# Reshaping a minibinder along a transposase helix

The surface this binder covered was a long helical stretch near the end of a Lactobacillales transposase sequence, which may represent just one domain of the protein. Leucines and a valine formed a greasy stripe along it, bordered by charged and polar side chains. The 81-residue minibinder laid two helices against that stripe.

Target sequence: MSIRYSQDFKDSLVKLHQEGRSLKSLAEEFGPSKDSIAIWVKQATPIMIKGQSKTLKDVKQLEKRLAILEEENEILSRIA

Starting binder: SLPMLLAVLRVYERRMRRLAQLQRELRRIIARLEKSDSPEAKAALRYARALQAHMNRAQRKMERNYARVARMAERARRRMQ

Structure prediction before any mutation:
Amino acid sequence: MSIRYSQDFKDSLVKLHQEGRSLKSLAEEFGPSKDSIAIWVKQATPIMIKGQSKTLKDVKQLEKRLAILEEENEILSRIA
Amino acid sequence: SLPMLLAVLRVYERRMRRLAQLQRELRRIIARLEKSDSPEAKAALRYARALQAHMNRAQRKMERNYARVARMAERARRRMQ
């Protein structure tokens, strides 16, 4: 029997991940590598992945702006 | 000196306003992410909520520092009377 995975099997693992199972737990239980499952998840929702990638980018930009504000405030606290 | 302390307070006020803007932007992103059930949206939501908690801590630290400098400025002002 080939180790190659059917699309139905891949889709099932993607669905379980979407429902909250971690990539690590799915890999441990079902056999494919964590990296393979991550690829299948990315491939299953290309439009959603692109939109959510932009959203995560916006969150990380906010995090960088916060870090700058914190550094400036630390300097201010030493001046006063 | 009182002029220096007042200048520091004005910088804190500007920084606190900028943080409030970041908090509003993040709240809008969180509201959008909460409408999605995808695993990617759930992961991003966890990250965004952790950042929100961090912003809340940063806000409290800024407020404490502002209050400290404000008390110093008030003491300096009273000494000039």

All structures and binding effects described here came from computational prediction, not from experiments. In each round, a script applied mutations to the reference, meaning the best design so far. Mutations always refer to the binder, and target residues are labelled as such.

## Round 1: A44T

Where A44T was made, the binder's predicted affinity climbed. The alanine, on helix 2, had no steady partner, whereas threonine reached target L56. The larger side chain probably helped by covering more of that leucine, even though binder L26 lost touch with target V59. This variant became the reference.

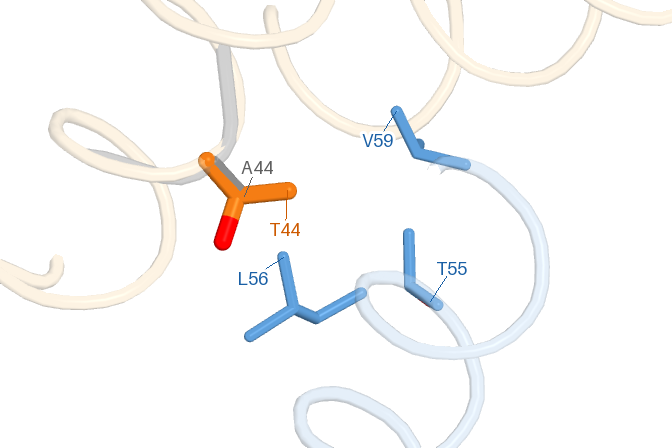
A44T beside target T55, L56 and V59, with the old side chain in gray, the new one in orange and target residues in blue. Here and below, any dashes link polar atoms that lie close in one sampled model; the text goes by what most predictions agree on, which may be fewer bonds.

## Round 2: L22A, E40A and A58F

The predicted effect of L22A, E40A and A58F on binding was neutral. On helix 2, phenylalanine kept position 58's contact with target E70 and added target L66, L69 and N73, while A40 settled against target Q52. On helix 1, shortening L22 gave up most of its contact with target R65 and L66. Gains and losses may have cancelled, and the reference stood.

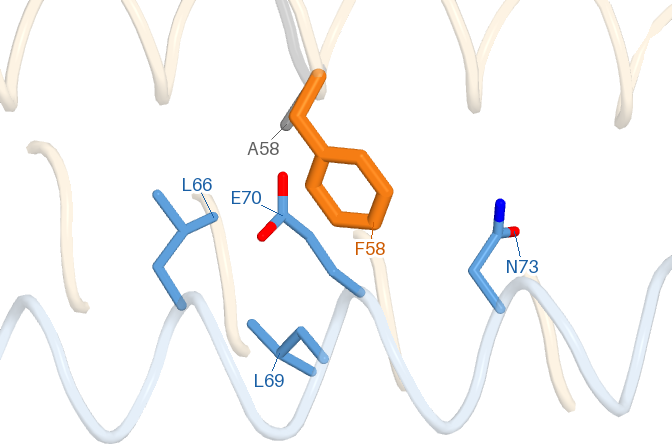
A58F among target L66, L69, E70 and N73.

## Round 3: R32E

Introduced into the binder, R32E left the modelled affinity about the same. This helix 1 arginine only grazed target T55 and D58, and glutamate found no lasting partner. The position was probably too peripheral for a charge reversal to matter, and the mutation was dropped.

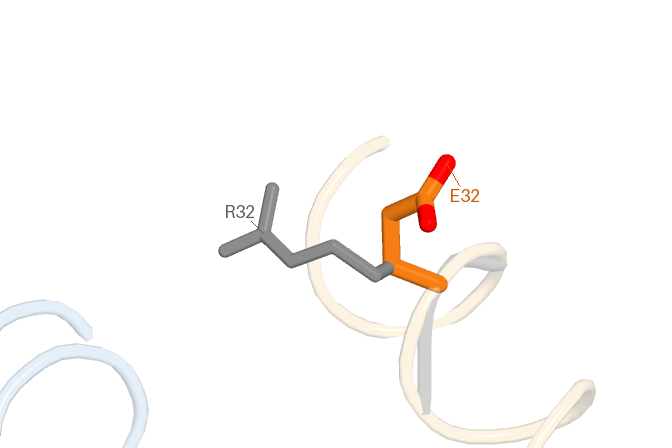
R32E, with no target residue near enough to draw.

## Round 4: Y12L, E25Y and M62K

Where Y12L, E25Y and M62K were made together, predicted affinity slipped. On helix 1, leucine only brushed target L76, where Y12 had rested, and Y25 stayed against target L62 without glutamate's salt bridge to target R65. On helix 2, K62 added a hydrogen bond to the backbone of target L69. Binder V8 also lost target L76, so poorer coverage of that leucine was a plausible cause, though no single mutation could be blamed. All were discarded.

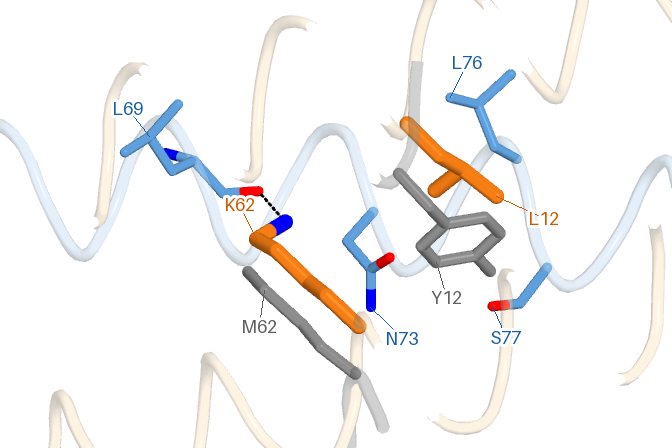
M62K and Y12L with target L69, N73, L76 and S77.

## Round 5: Q21K

The computed effect of Q21K on binding was neutral. Glutamine on helix 1 had skimmed target R65, and lysine put a positive charge beside that positive residue. New polar contacts, including a salt bridge from binder R18 to target E72, may have offset the repulsion. The reference was unchanged.

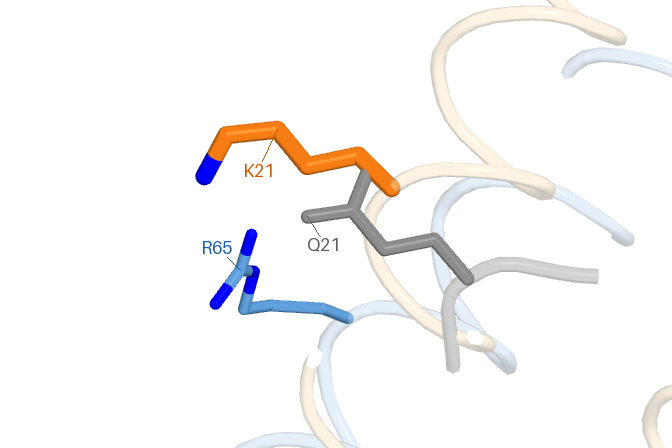
Q21K next to target R65.

## Round 6: M62G

Introduced into the binder, M62G gave a predicted affinity that was conserved. Methionine had leaned on target N73, and glycine gave that up. Although glycine also tends to destabilize helices, the swap was tolerated, suggesting that this contact contributed little. The reference kept M62.

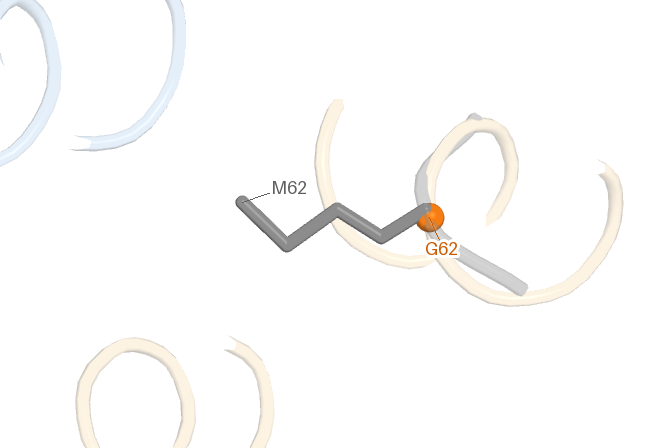
M62G, with no target residue within drawing range.

## Round 7: Y12M

Where Y12M was made, modelled affinity rose. Both side chains lay against target L76, but binder L5 now met target A80, and binder R68 formed hydrogen bonds with target S77. Flexible, nonpolar methionine may have let this end of the interface settle more closely than the rigid tyrosine ring allowed. Binder L22 and I29 lost their respective contacts with target L66 and D58. Y12M joined A44T in the reference.

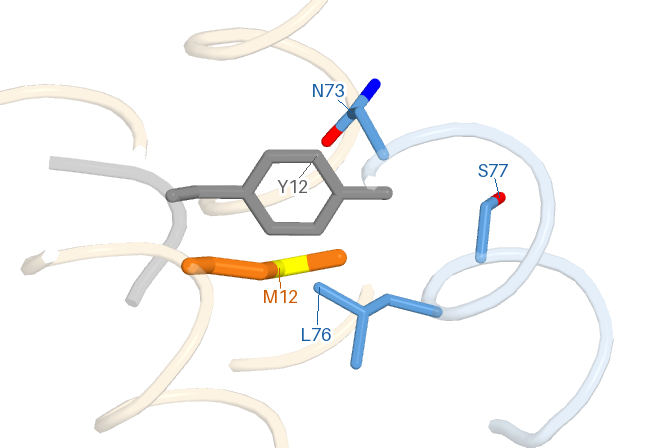
Y12M beside target N73, L76 and S77.

## Round 8: R68H

The effect of R68H on predicted binding was neutral. Arginine on helix 2 had hydrogen-bonded to target S77, while the shorter histidine made no stable contact. Binder N65 picked up a hydrogen bond to the same serine, possibly compensating. R68 stayed.

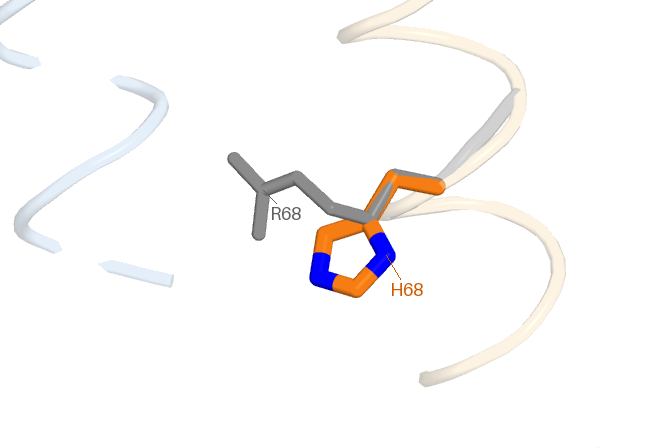
R68H, with no target residue close enough to appear.

## Round 9: V8I, V11A and E25Q

Introduced together into helix 1, V8I, V11A and E25Q gave an improved predicted affinity. Isoleucine extended position 8's reach from target L76 to target I79 and A80. The smaller A11 still met target L76, as binder R15 now did too. Q25 remained against target L62 but lost the salt bridge to target R65, so that charge pair appeared dispensable. This round could not apportion the credit, and all three mutations entered the reference.

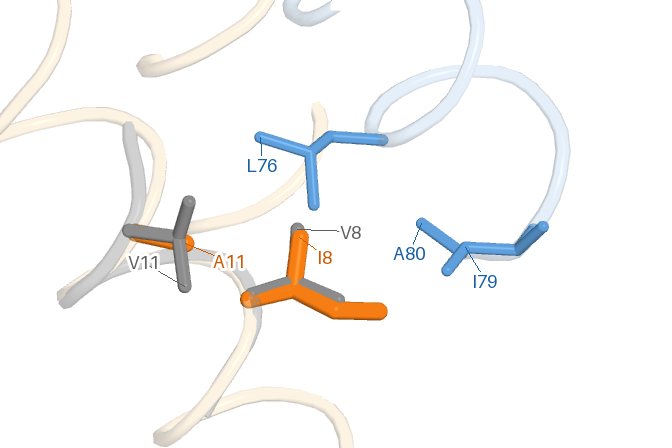
V8I and V11A with target L76, I79 and A80.

## Round 10: R32K, V69I and M72G

Where R32K, V69I and M72G were made, computed affinity was preserved. Binder position 69, on helix 2, touched target A80 as either valine or isoleucine. K32 and G72 surrendered only glancing contacts with target T55 and A80, respectively, which probably mattered little. None was carried forward.

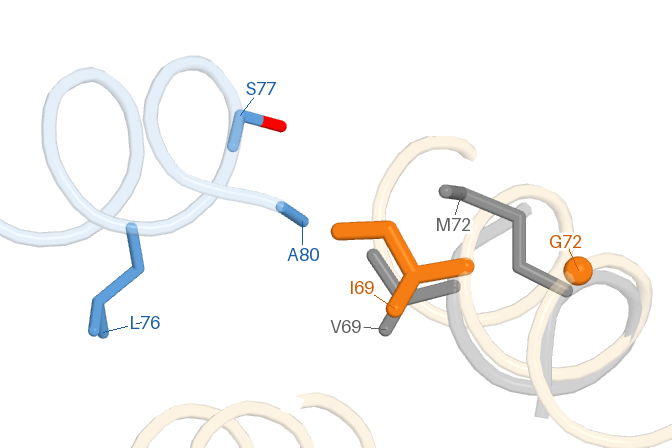
V69I and M72G near target L76, S77 and A80.

## Round 11: I29V

The modelled effect of I29V on binding was neutral. Isoleucine on helix 1 had nestled against target V59, whereas valine, one carbon smaller, only skimmed target T55 and V59. A looser fit seemed tolerable here, but the reference kept I29.

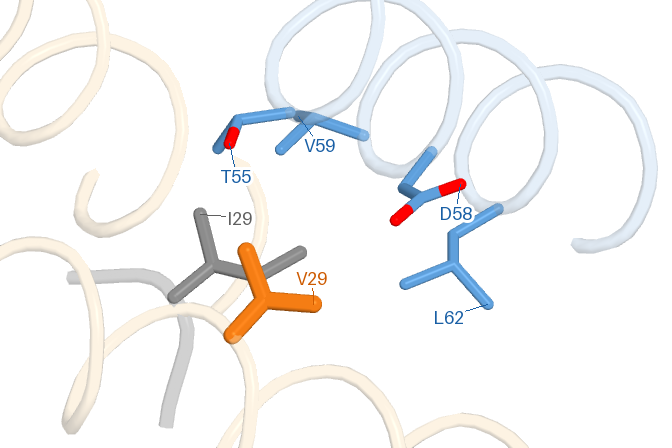
I29V facing target T55, D58, V59 and L62.

## Round 12: R68N

Introduced into the binder, R68N left predicted affinity essentially intact. Asparagine lost arginine's hydrogen bonds to target S77, and this time no replacement appeared. Those bonds were probably worth little, as often happens when water can satisfy the same groups. The reference stood.

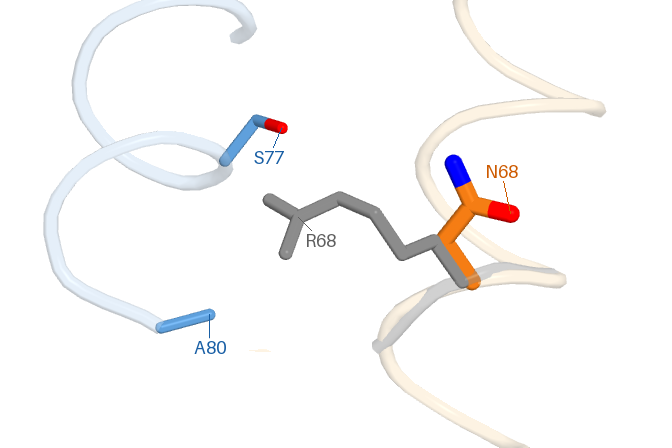
R68N near target S77 and A80.

## Round 13: R15N

Where R15N was made, expected affinity held steady. The helix 1 arginine had stretched across target L69, E72 and L76, forming a salt bridge with the glutamate. Asparagine retained target L69 and hydrogen-bonded to target E72, while binder Q25 gained a hydrogen bond to target R65. These substitutes apparently sufficed, though R15N was not adopted.

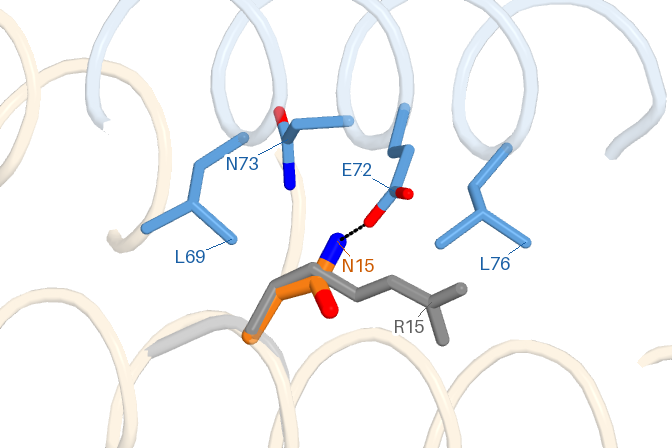
R15N alongside target L69, E72, N73 and L76.

## Round 14: R32E, E40A and H54R

The combined effect of R32E, E40A and H54R on predicted binding was neutral. On helix 2, R54 stayed against target L66 and exchanged histidine's hydrogen bond to target E70 for salt bridges with target E63 and E70. A40 kept the contact with target Q52, and E32 lost a faint one with target T55. The new charge pairs may have only repaid the cost of shedding water. The set was dropped.

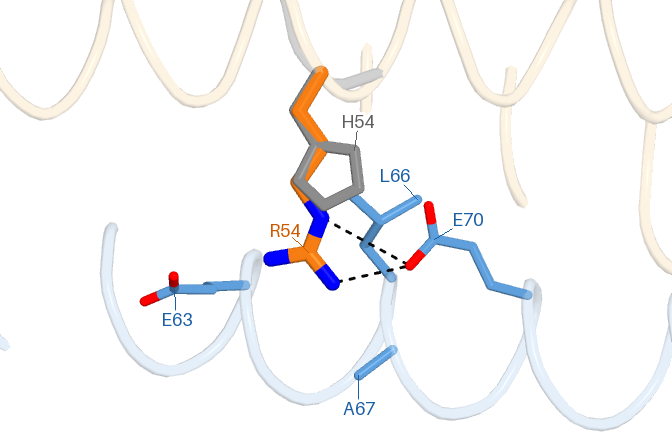
H54R among target E63, L66, A67 and E70.

## Round 15: T44I

Introduced into the binder, T44I gave a conserved affinity in the prediction. Isoleucine kept threonine's contact with target L56 and added target Q52. Together with round 1, this suggested that reaching the leucine mattered more than having a hydroxyl group. T44 remained.

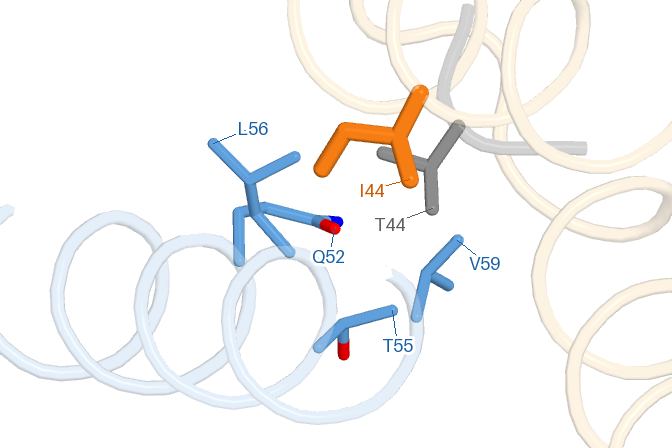
T44I beside target Q52, T55, L56 and V59.

## Round 16: R32V

Where R32V was made, modelled affinity was preserved. Valine lost arginine's light touch on target T55, again consistent with a peripheral position. Binder R18 also came near the like-charged target R65, with no evident net penalty. The reference was retained.

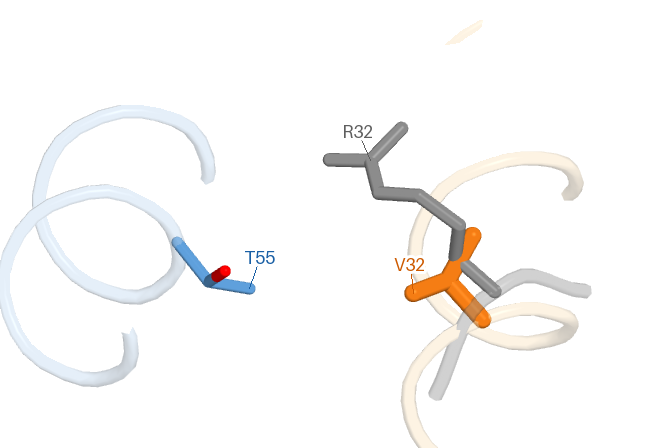
R32V near target T55.

## Round 17: I8V

The predicted effect of I8V on binding was neutral. Restoring valine kept target L76 covered but gave up target I79 and A80. Those extra contacts therefore seemed unnecessary for the gain in round 9, pointing toward V11A, E25Q or both. The reference kept I8.

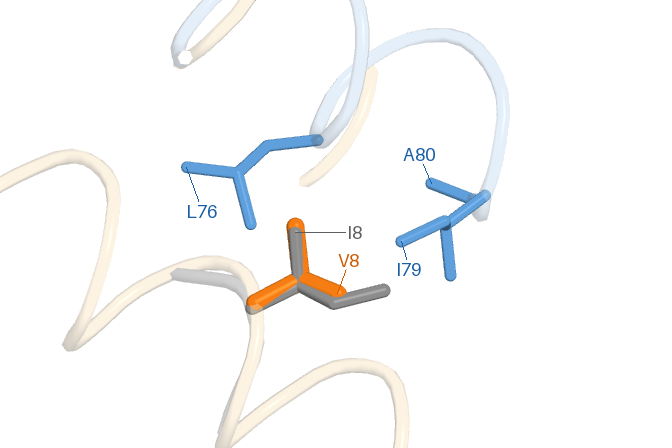
I8V with target L76, I79 and A80.

## Round 18: N65D

Introduced into helix 2, N65D left computed affinity about level. Aspartate, which like asparagine can accept a hydrogen bond, maintained the bond to target N73 but no longer rested against target S77. The added charge brought no apparent advantage, and N65 stayed.

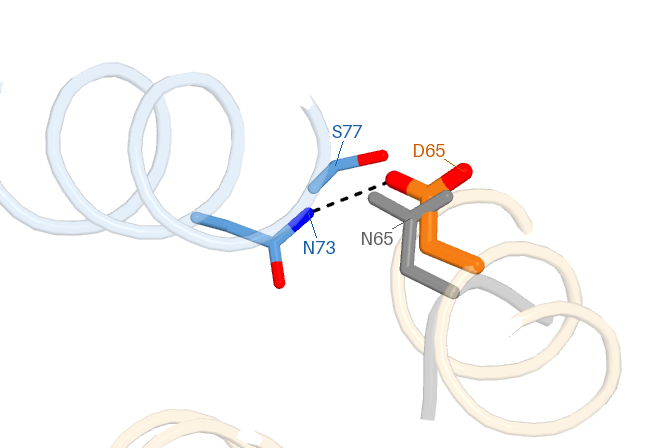
N65D beside target N73 and S77.

## Round 19: R68K

Where R68K was made, predicted affinity was maintained. Lysine hydrogen-bonded to the side chain of target S77 but lost arginine's bond to its backbone, while binder N65 gained a hydrogen bond to target E74. As with histidine and asparagine, position 68 seemed permissive. The reference did not change.

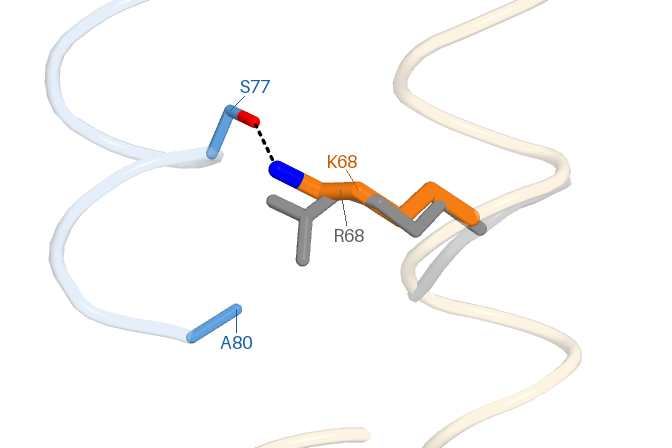
R68K near target S77 and A80.

## What this target wants from a binder

The best design was the reference from round 9, carrying V8I, V11A, Y12M, E25Q and A44T. It was predicted to bind far better than the start, with a confidently modelled interface.

Final binder: SLPMLLAILRAMERRMRRLAQLQRQLRRIIARLEKSDSPEAKATLRYARALQAHMNRAQRKMERNYARVARMAERARRRMQ

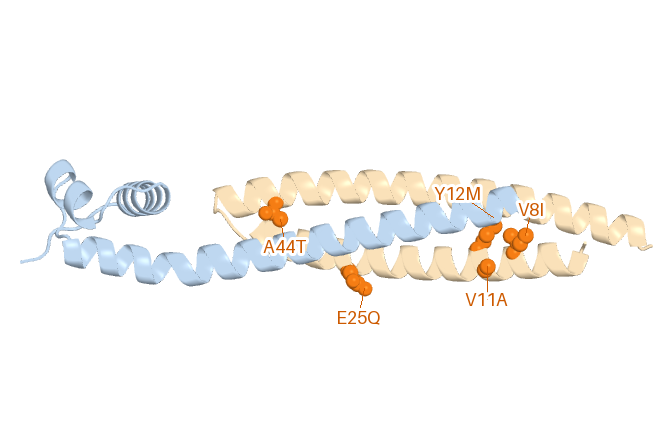
The final complex, with the target in pale blue, the binder in pale orange and side chains that differ from the start as orange spheres.

The predictions favored well-fitted coverage of both ends of the greasy stripe. At binder position 44, that meant enough bulk to reach target L56, supplied by threonine or isoleucine. Around target L76, it meant methionine over tyrosine at binder position 12, with valine or isoleucine at 8. Small A11 and uncharged Q25 belonged to the favored combination, but were never tested separately.

In between, binder L26, I29, Y47, A48, L51, H54 and M55 covered target V59, L62 and L66, mostly with nonpolar or aromatic side chains. Few of these were varied, so their importance was inferred from the structure. Along the edges, binder R15, Y47, H54 and K61 offered salt bridges or hydrogen bonds to target glutamates.

The predictions gave little reason to chase extra salt bridges or to tune binder positions 32 and 68. The combination to avoid was Y12L, E25Y and M62K, which loosened the binder's modelled hold on target L76.